# Substitutions at a nanobody interface with a HEPN domain protein

The target is a HEPN domain-containing protein from the Patescibacteria group.

Target sequence: MEEYKLWLKKTREDLRWTKHNLEVKEYSGTCFSAQQAVEKSLKAYLLFKGKSLRKTHDVIALLKDCIEVDDSFEELEDMIEVLFPYYATTRYPFGDELFTFSKMRAKKAYSAASKIVKFVEEKI

Starting nanobody, numbered sequentially rather than by an antibody scheme: QLQLVESGGGLVQAGGSMRLSCAASRNIFYYIMGWHRQAPGKQRELVAKIIGDLEGYADSVKGRFTISRDNTKNTVYLQMNSLKVEDTAVYYCAAYNVRTGETYWGQGTQVTVSS

All structures and binding effects described here are computed, not measured.

## CDR1 and the neighboring loops

Round 1 introduces Y30L and I32K, and computed binding goes down sharply. In the starting parent, Tyr30 rests on target Ile60, and Ile32 on target Phe94 and Phe99. The variant cannot be placed reliably. Burying lysine's charge between two phenyl rings is plausibly costly, though losing Tyr30 may also matter.

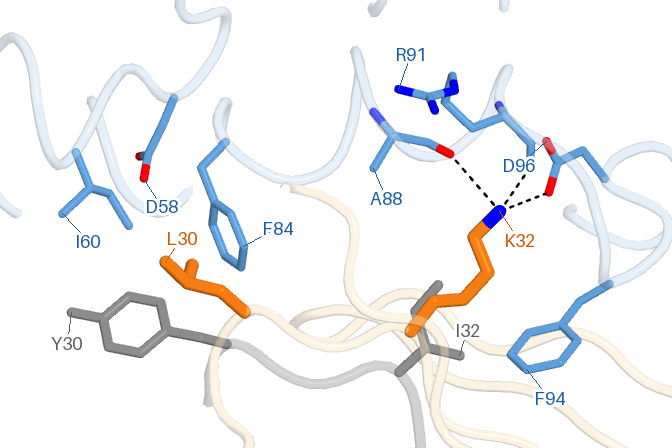
I32K and Y30L near target Ile60 and Phe94, with old side chains gray, new ones orange and target residues blue. Only one of the repeated predictions is pictured each time, with dashes for its possible hydrogen bonds; the text follows the consensus of the predictions, so the two can differ.

Round 2 pairs Y30R with Y96F and is disfavored by the calculation. Arg30 keeps the contact with target Ile60 and forms a salt bridge to Asp58, but approaches the target's positive Lys64. In CDR3, Phe96 still meets target Phe94, while Arg99 loses its own bridge to Asp58, so the new ion pair may merely replace an old one.

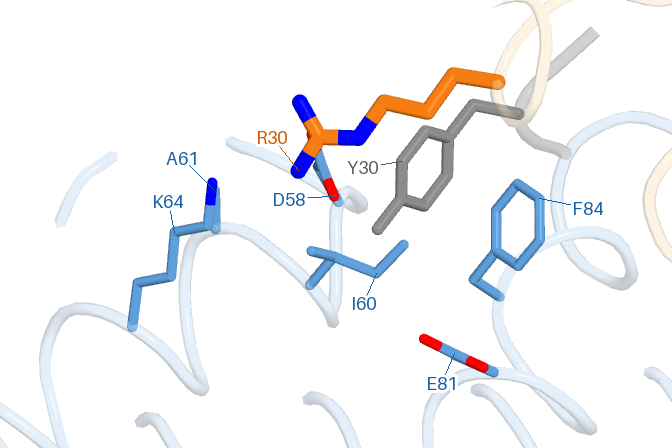
Y30R beside target Asp58, Ile60 and Lys64.

With I32Y and I51H in round 3, computed binding falls steeply. The parent's Ile32 lies against target Phe94 and Phe99, and its Ile51, in CDR2, against Phe84 and Pro85. No dependable complex emerges, perhaps because more polar rings fit these hydrophobic sites poorly.

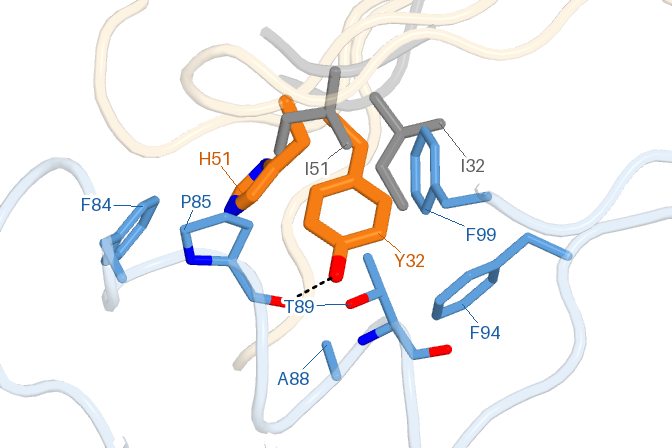
I32Y and I51H among target Phe84, Pro85, Phe94 and Phe99.

## CDR2 and the surface around target Phe99

The calculation strongly disfavors round 4, which combines K49Y, L54W and G56M. In the parent, Lys49 hydrogen-bonds to the target backbone at Phe94 and Glu97, Leu54 nestles among target Thr89, Phe99, Phe101 and Arg105, and Gly56 grazes Phe99. The variant's placement is uncertain, but three enlargements around one target ring suggest crowding.

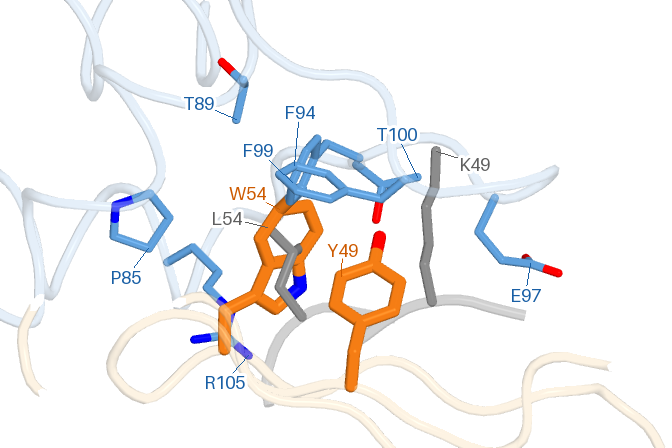
L54W and K49Y near target Phe94, Glu97, Phe99 and Arg105.

Round 5 makes I51V, E55T and Y96F, leaving computed binding essentially unchanged. Val51 keeps target Pro85 and trades Phe84 for Phe99, Thr55 stays peripheral like the glutamate before it, and Phe96 adds target Tyr92. Binder Lys49 loses its hydrogen bond to target Glu97. Gains and losses may cancel, and the parent is retained.

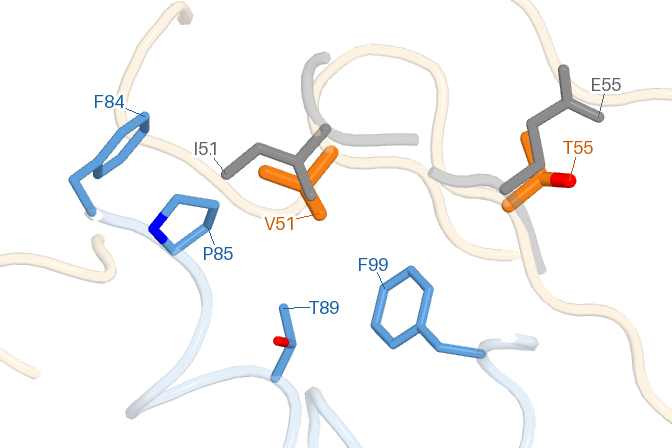
I51V and E55T with target Phe84, Pro85 and Phe99.

## Target Glu81, Asp58 and the CDR2 contacts

In round 6, F29K and Y96F send computed binding up. Binder Phe29 lay against target Glu81 and Phe84, whereas Lys29 forms a salt bridge with Glu81. Phe96 preserves the tyrosine's contact with target Phe94. Giving an acidic residue a charged partner in CDR1 is a plausible explanation, although neither substitution is tested alone. Both pass into the new parent.

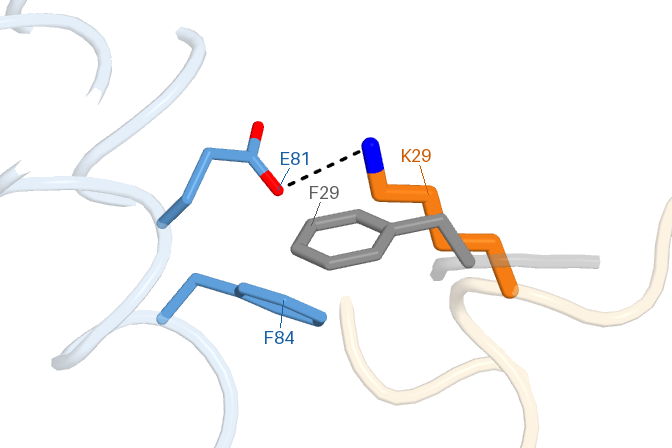
F29K beside target Glu81 and Phe84.

Round 7 brings K29R, I51V and R99Y, and computed binding drops far below the parent's. There, Lys29 and Arg99 pair with target Glu81 and Asp58, respectively, and Ile51 touches target Pro85 and Phe99. Tyrosine cannot keep a salt bridge and valine offers less surface, but without a credible complex the cause stays unresolved.

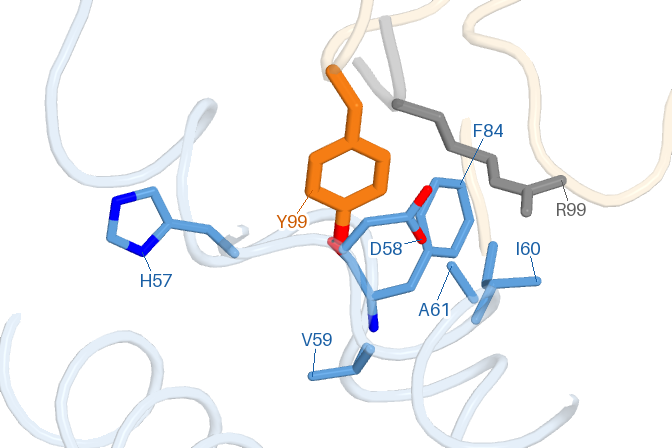
R99Y near target Asp58 and Ile60.

K29N and L54Q, in round 8, are strongly disfavored by the calculation. Short, neutral Asn29 gives up the salt bridge and only brushes target Glu81. Gln54 gains a hydrogen bond to the backbone of target Thr100 but loses leucine's contacts with Thr89 and Phe101. New hydrogen bonds apparently do not repay the lost charge pairing and packing.

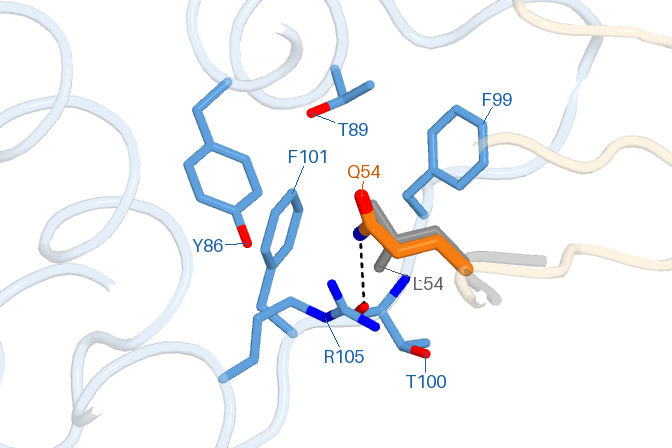
L54Q among target Thr89, Thr100, Phe101 and Arg105.

Round 9 installs L54Y and E55Y, with a large fall in computed binding. The parent's Leu54 is surrounded by target Thr89, Phe99, Phe101 and Arg105, while its Glu55 hardly reaches the target. No reliable arrangement is found, and adjacent aromatic rings may be too bulky here.

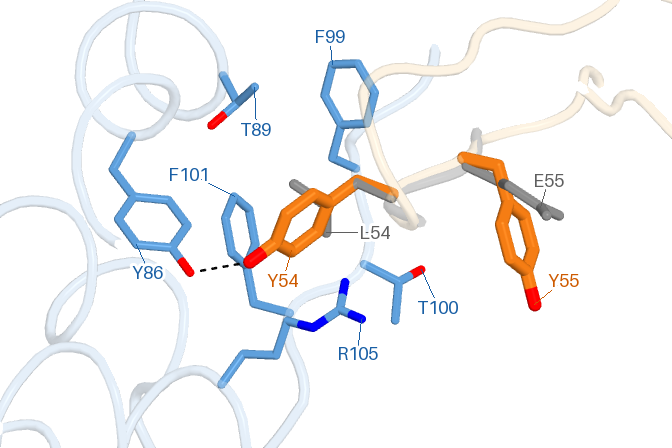
L54Y and E55Y near target Phe99, Thr100, Phe101 and Arg105.

## The target loop from Tyr92 to Phe101

Round 10 combines K49L with R99Y and is favored by the calculation. Lys49's hydrogen bonds to the target backbone give way to Leu49 packing against target Tyr92, Leu98 and Phe99. Tyr99 forfeits arginine's salt bridge but lies against target Asp58 and Tyr87. The nanobody shifts, bringing its Ile32 onto target Ala88 and Tyr92. Leucine plausibly suits this hydrophobic surface, though its share of the gain is unknown. Both substitutions are carried forward.

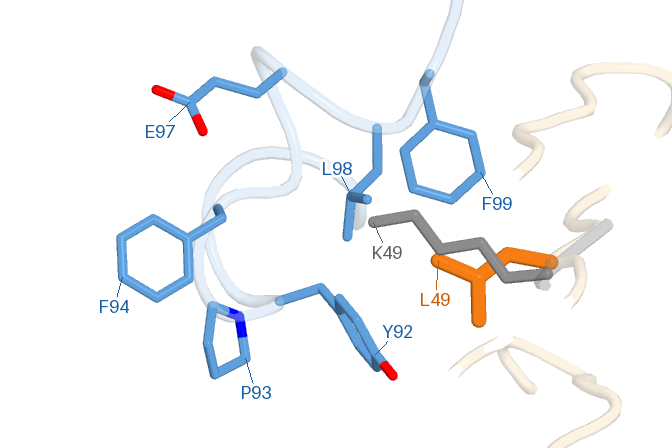
K49L among target Tyr92, Phe94, Leu98 and Phe99.

After L49K, G52A and F96V in round 11, computed binding goes down markedly. Lys49 recovers its hydrogen bonds but leaves target Tyr92 and Leu98. Ala52 meets target Phe84, which glycine only skimmed, and Val96 touches target Phe94 instead of Arg91 and Tyr92. The nanobody shifts again, and its Ile32 also leaves Tyr92, suggesting that packing around this target ring outweighs the restored bonds.

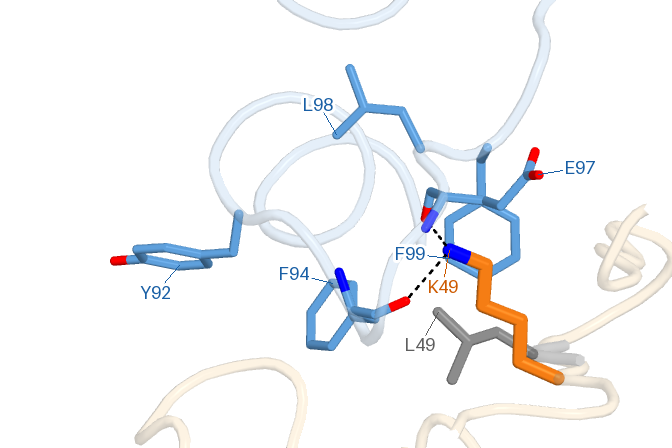
L49K with target Tyr92, Phe94, Glu97 and Leu98.

Round 12 tests L49Y, L54H and Y99N, which the calculation heavily disfavors. Each new side chain makes hydrogen bonds: Tyr49 to the target backbone at Leu98, His54 to target Tyr86 and Arg105, and Asn99 to target Asp58. Each also surrenders aromatic target partners: Tyr92 for the first, Phe99 and Phe101 for the second, and Tyr87 for the third. Polar contacts again seem a poor exchange for packing.

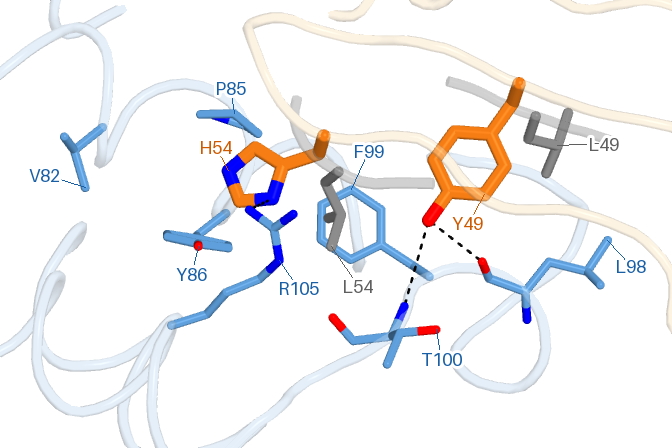
L54H and L49Y near target Tyr86, Leu98, Phe99 and Arg105.

In round 13, L54Y and V98Y lower computed binding. Tyr54 hydrogen-bonds to the target backbone at Leu98 and Thr100 but lacks leucine's contact with Phe101. In CDR3, Tyr98 keeps valine's contact with target Ala88, and its backbone bonds to Arg91. Binder Ile51 loses target Phe99. Lost packing may be responsible, although the gains make these contacts inconclusive.

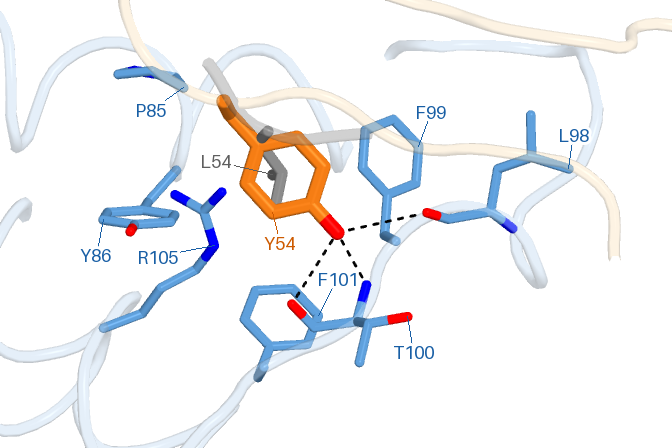
L54Y among target Leu98, Phe99, Thr100 and Phe101.

Round 14 applies E55R and F96V, and computed binding goes down. Arg55 remains as marginal as the glutamate it replaces. Binder Phe96 lay against target Arg91 and Tyr92, whereas the smaller valine scarcely reaches Tyr92, and binder Leu49 loses that ring too. As in round 11, valine appears too short to sustain this packing.

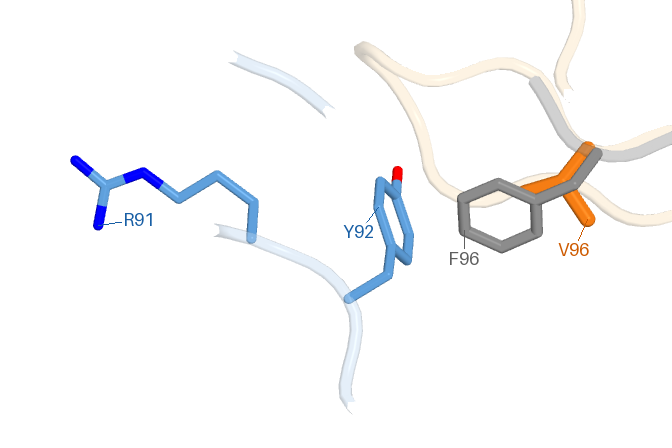
F96V beside target Arg91 and Tyr92.

## CDR2 between target Pro85 and Arg105

Y31D, G52V and E55T make up round 15, which the calculation favors. Val52 rests on target Pro85, which glycine hardly touched, and the previously peripheral position 55 now forms a main-chain hydrogen bond with the backbone of target Thr100. Binder residue 31 has no consistent contact before or after. Elsewhere, binder His36 reaches target Phe94, and binder Tyr99 hydrogen-bonds to target Asp58. A closer seating of CDR2 may explain the gain, and all three substitutions enter the parent.

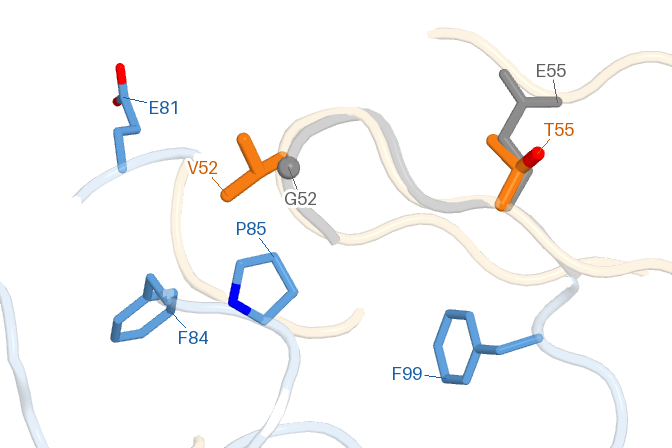
E55T and G52V near target Phe84, Pro85 and Phe99.

Round 16 makes Y30W and L54I, and computed binding declines steeply. Trp30 still covers target Ile60 and Phe84 but lacks tyrosine's hydrogen bond to Glu81. Ile54 loses target Phe101, and the backbone bond between binder Thr55 and target Thr100 disappears. Both substitutions look conservative, yet the missing hydroxyl, isoleucine's branching next to the backbone, or both may disturb a close fit.

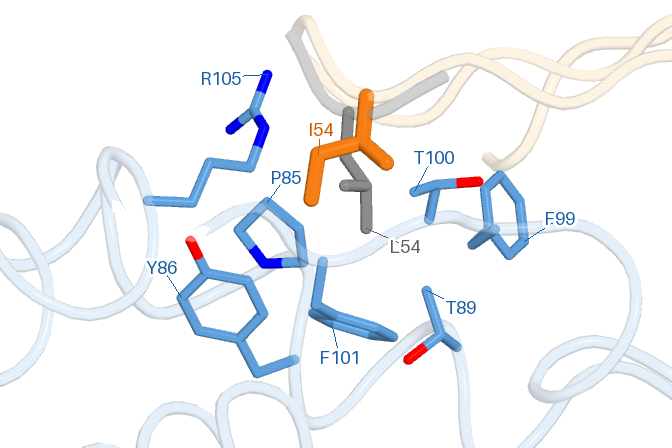
L54I among target Pro85, Phe99, Thr100 and Phe101.

Round 17, with L49W and D53Q, is strongly disfavored by the calculation. Trp49 keeps target Phe99 but exchanges Tyr92 for Thr89 and Leu98. Neutral Gln53 loses both the salt bridge and the backbone hydrogen bond that aspartate made with target Arg105. Binder Ile51 and Leu54 also lose target Phe99 and Phe101, respectively, so added bulk and lost charge may each unsettle CDR2.

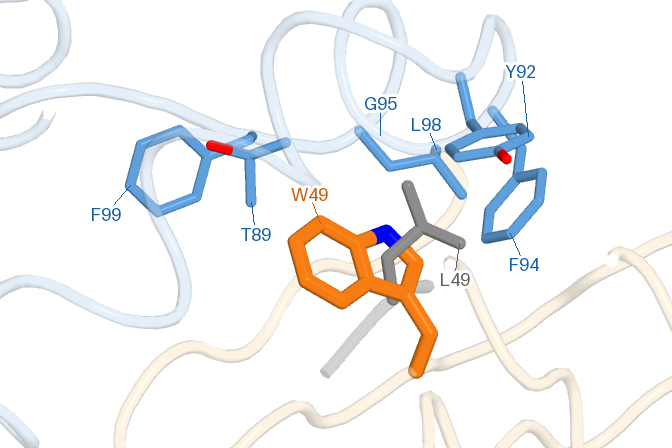
L49W with target Thr89, Tyr92, Leu98 and Phe99.

## The interface as a whole

The best design comes from round 15 and carries F29K, Y31D, K49L, G52V, E55T, Y96F and R99Y. Its computed binding is far above that of the starting nanobody, although the interface is predicted with only moderate confidence.

Final sequence: QLQLVESGGGLVQAGGSMRLSCAASRNIKYDIMGWHRQAPGKQRELVALIIVDLTGYADSVKGRFTISRDNTKNTVYLQMNSLKVEDTAVYYCAAFNVYTGETYWGQGTQVTVSS

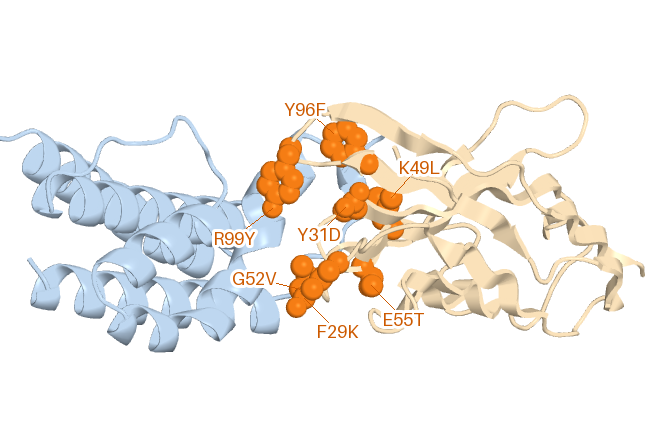
The final complex, with the target pale blue, the binder pale orange and side chains that differ from the start as orange spheres.

The predictions favor a hydrophobic center built from medium-sized aliphatic side chains: Ile32 and Leu49 against target Tyr92, Ile51 and Val52 against target Pro85, and Leu54 reaching target Phe99 and Phe101. In CDR3, they favor a phenyl ring at position 96, against target Arg91 and Tyr92. Around this center they prefer matched polar partners: Lys29 and Tyr30 for target Glu81, Asp53 for target Arg105, Tyr99 for target Asp58, and the Thr55 backbone for target Thr100.

Because substitutions always come in groups, preferences at single positions remain inferences. Still, every variant that replaces binder Leu54 or Ile32 is disfavored, as is every one with an aromatic ring at binder position 49 or valine at 96. Above all, the predictions argue against crowding CDR2 with large rings and against trading its hydrophobic packing for extra hydrogen bonds.